Designing a nanobody against a TfoX N-terminal domain-containing protein

The target was a TfoX N-terminal domain-containing protein from Bacteroidota.

Target sequence: MTKAEEFFIQLTSEIPEVERGKMFGSLCMKTPNGKSAAMFWKDNIVVKLSKELSEEALSLEGTKLFEPMEGKPMKEWVQIPFKHKDKWKKFAIISVASVQILKKKVQGKKKK

Starting nanobody, numbered sequentially along the chain: QVQLQESGGGLVAAGGSLRLSCAASGNISSFFVVGWYRQAPGKERELVASILGSGNTDYADSVKGRFTISRDNAKNTVYLAMASLKPEDTAVYYCAAARGAPGLFDELGPSDFDYWGQGTQVTVSS

Predicted starting complex, target first:
């Protein structure tokens, strides 16, 4: 376990209304609506930010839009390196606040 | 339009191994996620393994350590290697794929997948 991973775990415990979860082998912060507000990715935190806050975060060296598939960055999701760990809590709390108010995934249609 | 075709199913004794293949008619590297579902008689479909375009994988607890999902872009194929098979692994196995990022930060469900294969039967005898 890296220092970055240990820091993410501790941070998750400090943020209200989230629980630790996993997706694709990566730690994440789960909100009660079933969504993830943050994810640990290759010694980065990935968080959902408004356009204005994304621009602020992107000014930090090495910060970029989350790009899980090469050439296909995801809008509103920002990947912030561990060297900016002093900023992680601020952005994680913001992401939790915006994600937790989103509606749950609607059940209704099944695809076979 | 993309078509998915599973193969590699069959009858195998408990403790045995099989490798399923999911061949795509389109470029498999263009999919955000590919997953393997299974459906046993009288049960709901269950996502057993998934692989992102990045190469990251995820597994159901019931198959961790026994099943491995992988991708071969040159052959346009996704594989499910199944080892230490048990009778409870008996099911029809379906390959499914999505182009967008439908549930990366939300739990994946069957409605998140745009393309489905027709299925291949795996039967594990006790």
């Amino acid at each position: 376990m890296t220092k970055a991973e240990e820091f993410f775990i501790q941070l998750t415990s400090e943020i209200p209304e989230v629980e630790r979860g996993k997706m694709f082998g990566s730690l994440c912060m789960k909100t009660p609506n079933g969504k993830s507000a943050a994810m640990f990715w290759k010694d980065n935190i990935v968080v959902k930010l408004s356009k204005e806050l994304s621009e602020e975060a992107l000014s930090l060296e090495g910060t970029k839009l989350f790009e899980p598939m090469e050439g296909k960055p995801m809008k509103e999701w920002v990947q912030i390196p561990f060297k900016h760990k002093d900023k992680w809590k601020k952005f994680a709390i913001i992401s939790v606040a915006s994600v937790q108010i989103l509606k749950k995934k609607v059940q209704g249609k099944k695809k076979k | 339009q993309v078509q998915l075709q599973e193969s590699g199913g069959g009858l195998v004794a408990a403790g045995g191994s099989l490798r399923l293949s999911c061949a795509a008619s389109g470029n498999i590297s263009s999919f955000f996620v590919v997953g393997w579902y299974r459906q046993a008689p009288g049960k709901e479909r269950e996502l057993v393994a998934s692989i992102l375009g990045s190469g990251n994988t995820d597994y159901a607890d019931s198959v961790k350590g026994r099943f491995t999902i992988s991708r071969d872009n040159a052959k346009n194929t996704v594989y499910l290697a199944m080892a230490s098979l048990k009778p409870e692994d008996t099911a029809v196995y379906y390959c499914a794929a999505a182009r967008g990022a439908p549930g990366l930060f939300d739990e994946l469900g069957p409605s998140d997948f745009d393309y489905w294969g027709q299925g291949t039967q795996v039967t594990v005898s006790s």

All structures and outcomes described here were predicted by computation, not measured by experiment.

Trial 1. In silico, replacing binder serine 30 with glycine, serine 111 with glycine and phenylalanine 113 with tyrosine lowered affinity relative to the starting design, which remained the parent. Ser30 in CDR1 had grazed target Met69 and Lys72, while the two CDR3 residues lay near target Lys111. The variant could not be docked with confidence, so any cost from glycine's added flexibility was conjecture.

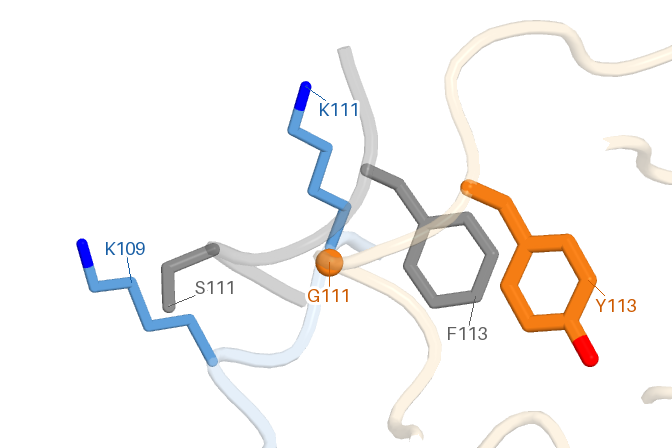
Serine 111 to glycine and phenylalanine 113 to tyrosine near target Lys109 and Lys111, with old side chains gray, new ones orange and target residues blue. Only one of the repeated predictions is pictured each time, with dashes for its possible hydrogen bonds; some don't hold up in repeat predictions, and the text doesn't count them.

Trial 2. Introduced into CDR3, glycine 103 to aspartate improved predicted affinity, giving a new parent. Gly103 had made no lasting contact, whereas Asp103 lightly touched target Met74 and Trp77. So little contact hardly explained the gain, although replacing a glycine may have steadied the loop.

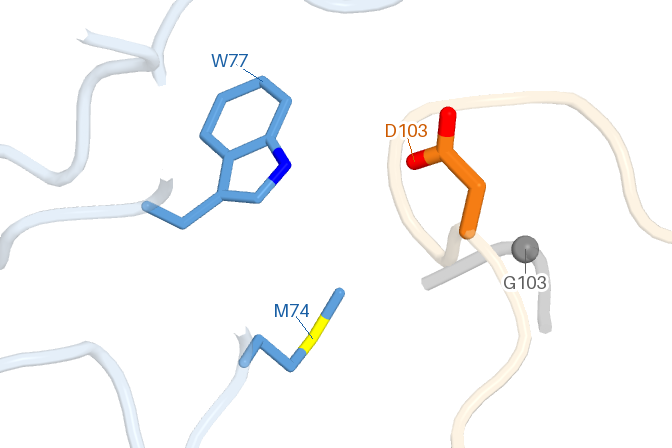
Glycine 103 to aspartate near target Met74 and Trp77, with the old binder laid onto the new pose.

Trial 3. The model suggested that alanine 101 to proline with proline 110 to glutamate, both in CDR3, enhanced recognition, and both were kept. Ala101 had only brushed target Met74, but Pro101 settled against target Met69, Lys72 and Met74. Position 110 lost a faint contact with target Gln107. Proline's rigid, nonpolar ring plausibly suited the methionines, though it was not tested alone.

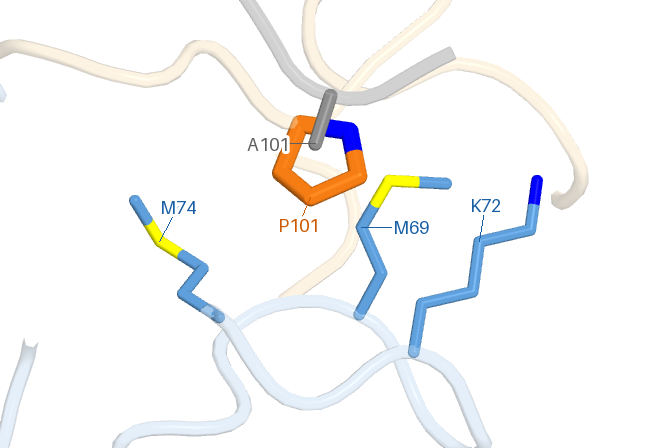
Alanine 101 to proline beside target Met69, Lys72 and Met74.

Trial 4. In silico, proline 101 to tryptophan with phenylalanine 105 to tryptophan left affinity far below the parent's. Trp101 met target Lys72, Pro73 and Met74 but missed Met69. Phe105 had nestled among target Phe24, Met39, Phe66, Met74 and Trp77. Trp105 kept the backbone hydrogen bond to target Ser36 but lay against Lys35, Lys48, Trp77 and Leu102, roughly trading places with binder Leu104. The larger ring may have fitted the hydrophobic pocket poorly.

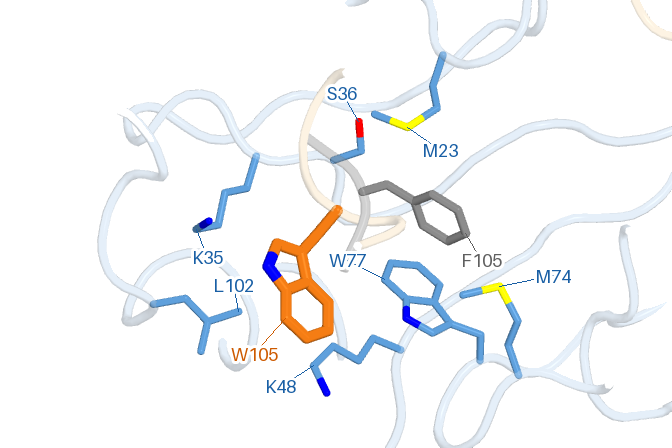
Phenylalanine 105 to tryptophan with target residues including Lys35, Ser36, Lys48, Trp77 and Leu102.

Trial 5. Introduced together, phenylalanine 31 to isoleucine in CDR1, and serine 54 to proline and threonine 57 to alanine in CDR2, left predicted affinity about the same, so the parent stood. Positions 31 and 57 stayed marginal. Ser54 had rested on target Trp41 and Pro68, whereas Pro54 only skimmed Pro68. New contacts from CDR1 to target Lys72 may have offset this and the reduced packing of binder Pro101.

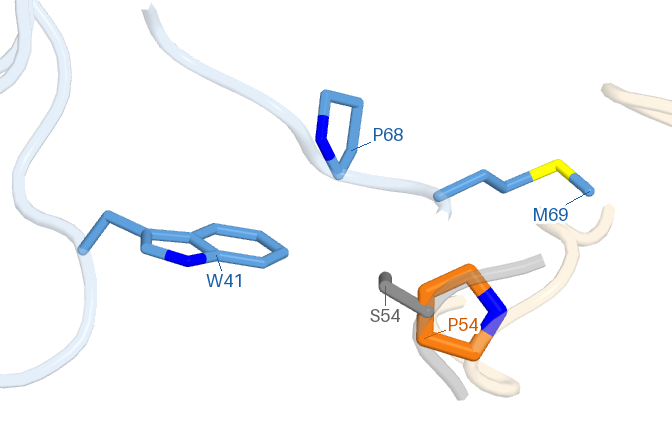
Serine 54 to proline near target Trp41, Pro68 and Met69.

Trial 6. The model suggested that threonine 57 to alanine with aspartate 114 to glycine in CDR3 enhanced recognition, and the pair was carried forward. Position 57 grazed target Phe24 and Gly25 before and after, and position 114 never held a contact. The contacts did not explain the gain.

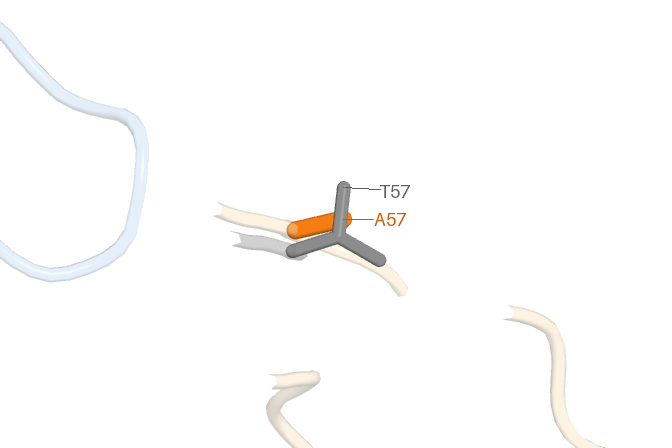
Threonine 57 to alanine, with no target residue close enough to be drawn.

Trial 7. In silico, the variant combining phenylalanine 31 to isoleucine, serine 54 to threonine and arginine 99 to glutamate in CDR3 had lower affinity than the parent and was dropped. Ser54 in this parent rested on target Trp41, and Thr54 also reached Pro68. Position 31 stayed marginal, and position 99 made no steady contact with either charge. The contacts left the decline unexplained.

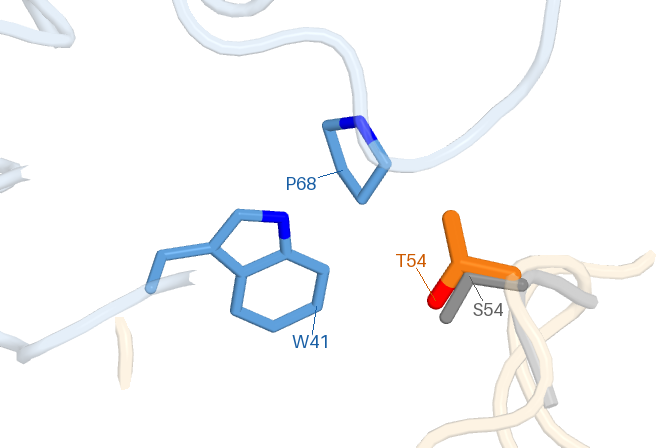
Serine 54 to threonine beside target Trp41 and Pro68.

Trial 8. Introduced together, phenylalanine 32 to histidine in CDR1 and phenylalanine 105 to isoleucine severely compromised predicted affinity, and no reliable complex emerged. Phe32 had covered target Phe24, Pro68 and Met69, while Phe105 had filled the hydrophobic pocket. Histidine is more polar and isoleucine lacks a flat ring, so either could have disrupted that packing. The parent was retained.

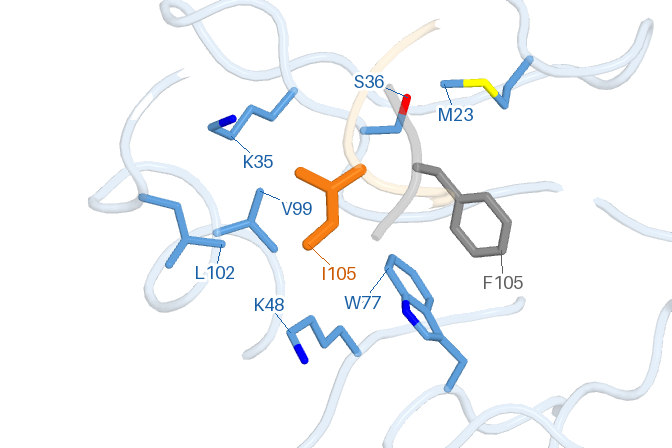
Phenylalanine 105 to isoleucine with target residues including Met23, Ser36, Trp77 and Leu102.

Trial 9. The model suggested that valine 33 to isoleucine in CDR1, with serine 54 to threonine and arginine 99 to glutamate, had little effect on recognition, so the parent stayed. Unlike valine, the longer Ile33 reached target Phe24. Thr54 again added target Pro68 and Glu99 held no contact, while binder Asn56 lost its hydrogen bond to target Ser26. Gains and losses may have cancelled.

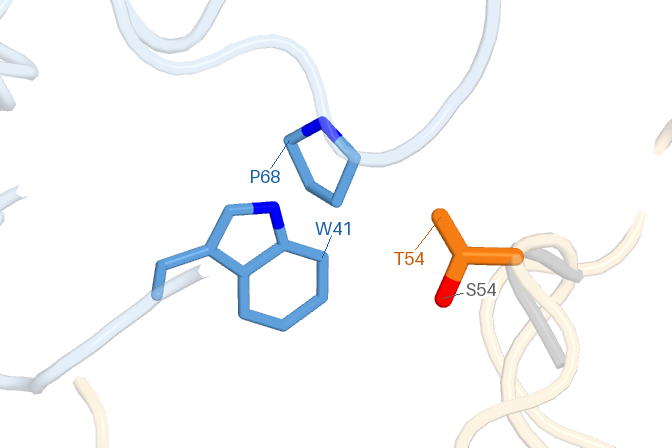
Serine 54 to threonine with target Trp41 and Pro68.

Trial 10. In silico, serine 54 to leucine, with aspartate 106 to glutamate and glutamate 110 to tryptophan in CDR3, reduced affinity, and none was kept. Leu54 added target Pro68 to Trp41. Glu106 preserved the aspartate's salt bridge to target Lys35 and its contact with Lys105, while Trp110 lost a faint touch on target Lys109. These similar contacts offered no clear cause for the decline.

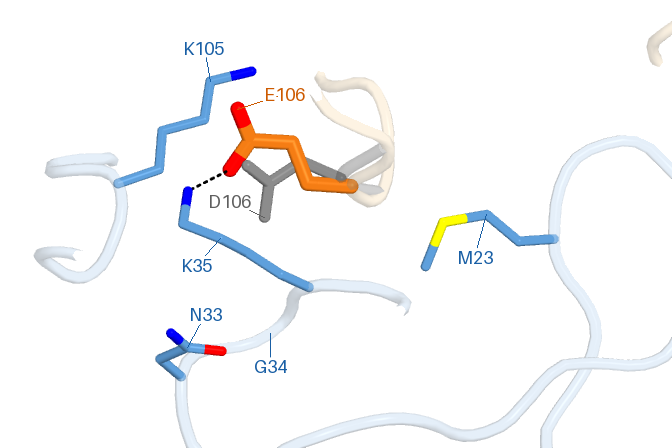
Aspartate 106 to glutamate with target residues including Lys35 and Lys105.

Trial 11. Introduced together, phenylalanine 32 to tyrosine and glycine 109 to arginine in CDR3 sharply compromised predicted affinity and were discarded. The binder shifted. Tyr32 kept target Pro68 and Met69 but left Phe24 for Lys72 and Met74, and binder Pro101 lost part of its packing. Gly109 had skimmed target Lys105, whereas Arg109 found no partner. Either the added hydroxyl or a positive charge near target lysines could have been responsible.

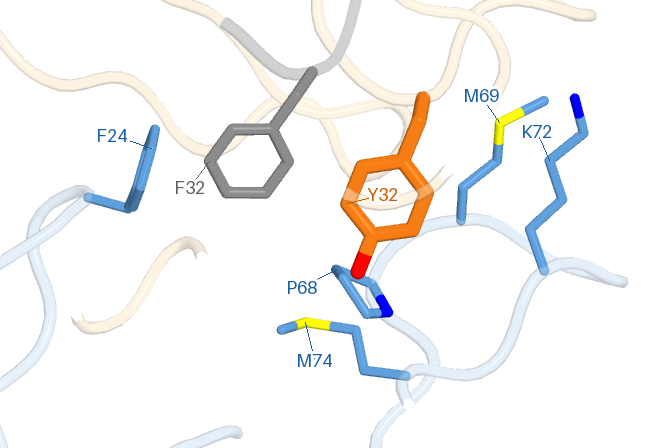
Phenylalanine 32 to tyrosine among target Phe24, Pro68, Met69, Lys72 and Met74.

Trial 12. The model suggested that phenylalanine 31 to isoleucine, valine 33 to isoleucine and serine 54 to threonine together enhanced recognition, and this variant became the parent. Position 31 still only brushed target Met69, but Ile33 gained target Phe24 and Thr54 spanned Trp41 and Pro68. Binder Ser29 also gained a backbone hydrogen bond to target Lys72. Comparison with trials 7 and 9 hinted that the added nonpolar packing helped when Arg99 was retained, though no single replacement was isolated.

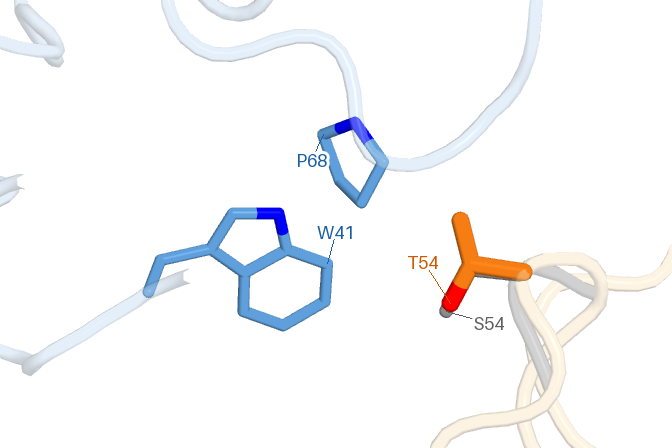
Serine 54 to threonine next to target Trp41 and Pro68.

Trial 13. In silico, threonine 54 back to serine with proline 101 to threonine put affinity far below the parent's. Ser54 only grazed target Trp41 and Pro68, and Thr101 lost the proline's hold on target Met69, Lys72 and Met74. The binder moved, pulling its Phe32 and Ile33 off target Phe24. Earlier parents had tolerated Ser54, which made the loss of proline the likelier cause.

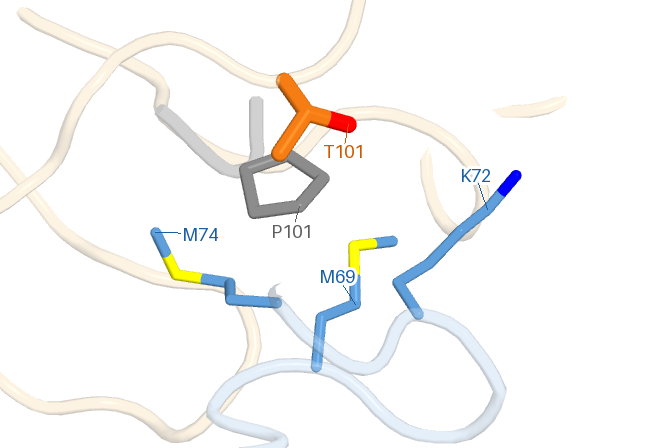
Proline 101 to threonine near target Met69, Lys72 and Met74.

Trial 14. Introduced together, serine 30 to glycine and serine 111 to alanine roughly conserved predicted affinity, and the parent was unchanged. Position 30 still skimmed target Met69 and Lys72, and position 111 stayed near target Gly108, now also brushing Lys109. Binder Ser29 lost its bond to target Lys72, which suggested that this bond was dispensable.

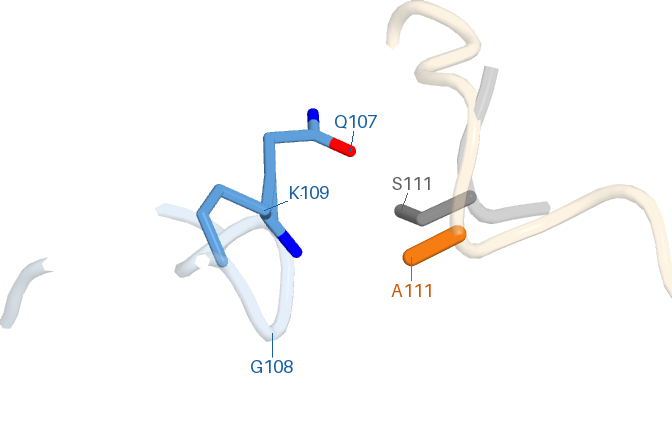
Serine 111 to alanine near target Gln107, Gly108 and Lys109.

Trial 15. The model suggested that serine 29 to isoleucine in CDR1, with leucine 52 to serine and threonine 54 to isoleucine in CDR2, greatly hindered recognition, so none was adopted. Leu52 had bridged target Phe24 and Trp41, Thr54 had covered Trp41 and Pro68, and Ser29 had bonded to target Lys72. No trustworthy arrangement was found for the variant. A small polar serine between the aromatic rings was a plausible but unproven cause.

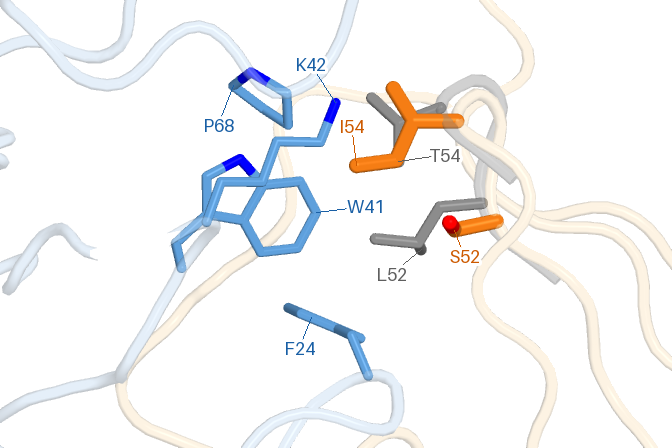
Threonine 54 to isoleucine and leucine 52 to serine near target Phe24, Trp41, Lys42 and Pro68.

Trial 16. In silico, phenylalanine 32 to aspartate alone lowered affinity relative to the parent. Asp32 formed a salt bridge with target Lys72 and still touched Met69, but it abandoned Phe24 and Pro68. The binder shifted, and its Leu52 left target Trp41. The new ion pair apparently could not repay the lost hydrophobic packing.

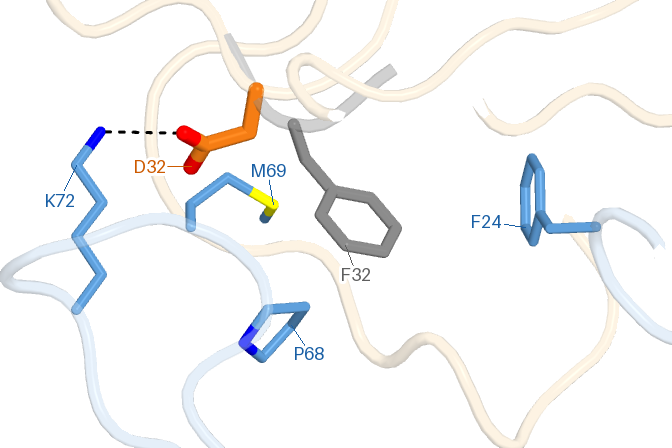
Phenylalanine 32 to aspartate with target Phe24, Pro68, Met69 and Lys72.

The best design came from trial 12. It was predicted to bind far better than the start, with a confidently modelled interface, and carried Ile31, Ile33, Thr54, Ala57, Pro101, Asp103, Glu110 and Gly114.

Final sequence: QVQLQESGGGLVAAGGSLRLSCAASGNISSIFIVGWYRQAPGKERELVASILGTGNADYADSVKGRFTISRDNAKNTVYLAMASLKPEDTAVYYCAAARGPPDLFDELGESDFGYWGQGTQVTVSS

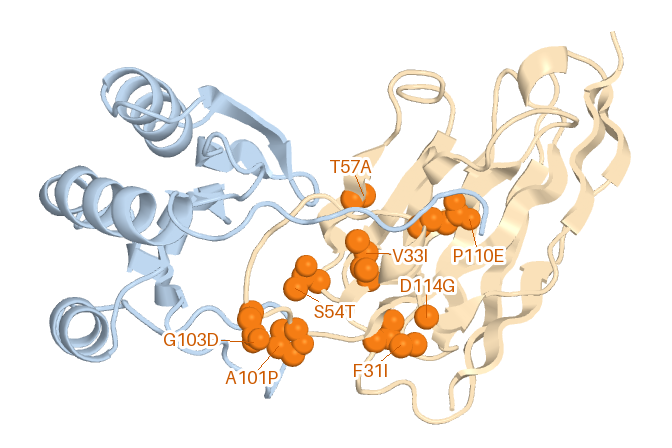
The final complex, with the target pale blue, the binder pale orange and side chains that differ from the start as orange spheres.

The predictions favored a closely fitted hydrophobic core. Binder Phe105 filled the pocket of target Phe24, Met39, Phe66, Met74 and Trp77, with its backbone bonded to target Ser36. Binder Phe32 and Pro101 covered the patch around target Met69, while binder Ile33, Leu52 and Thr54 supplied modestly sized packing groups across target Phe24, Trp41 and Pro68.

Around that core, the favored design placed acidic side chains against target lysines. Binder Asp106 paired with Lys35, Glu107 with Lys30 and Asp112 with Lys105, although their individual worth was untested. Aspartate was also preferred to glycine at binder position 103, where it made a backbone hydrogen bond to target Trp77.

The clearest thing to avoid was trading the ring of binder Phe32 for a negative charge. With less certainty, because the replacements came in groups, the predictions also disfavored other polar groups at binder positions 32 and 52, any departure from Pro101 or Phe105, glutamate at 99 and arginine at 109.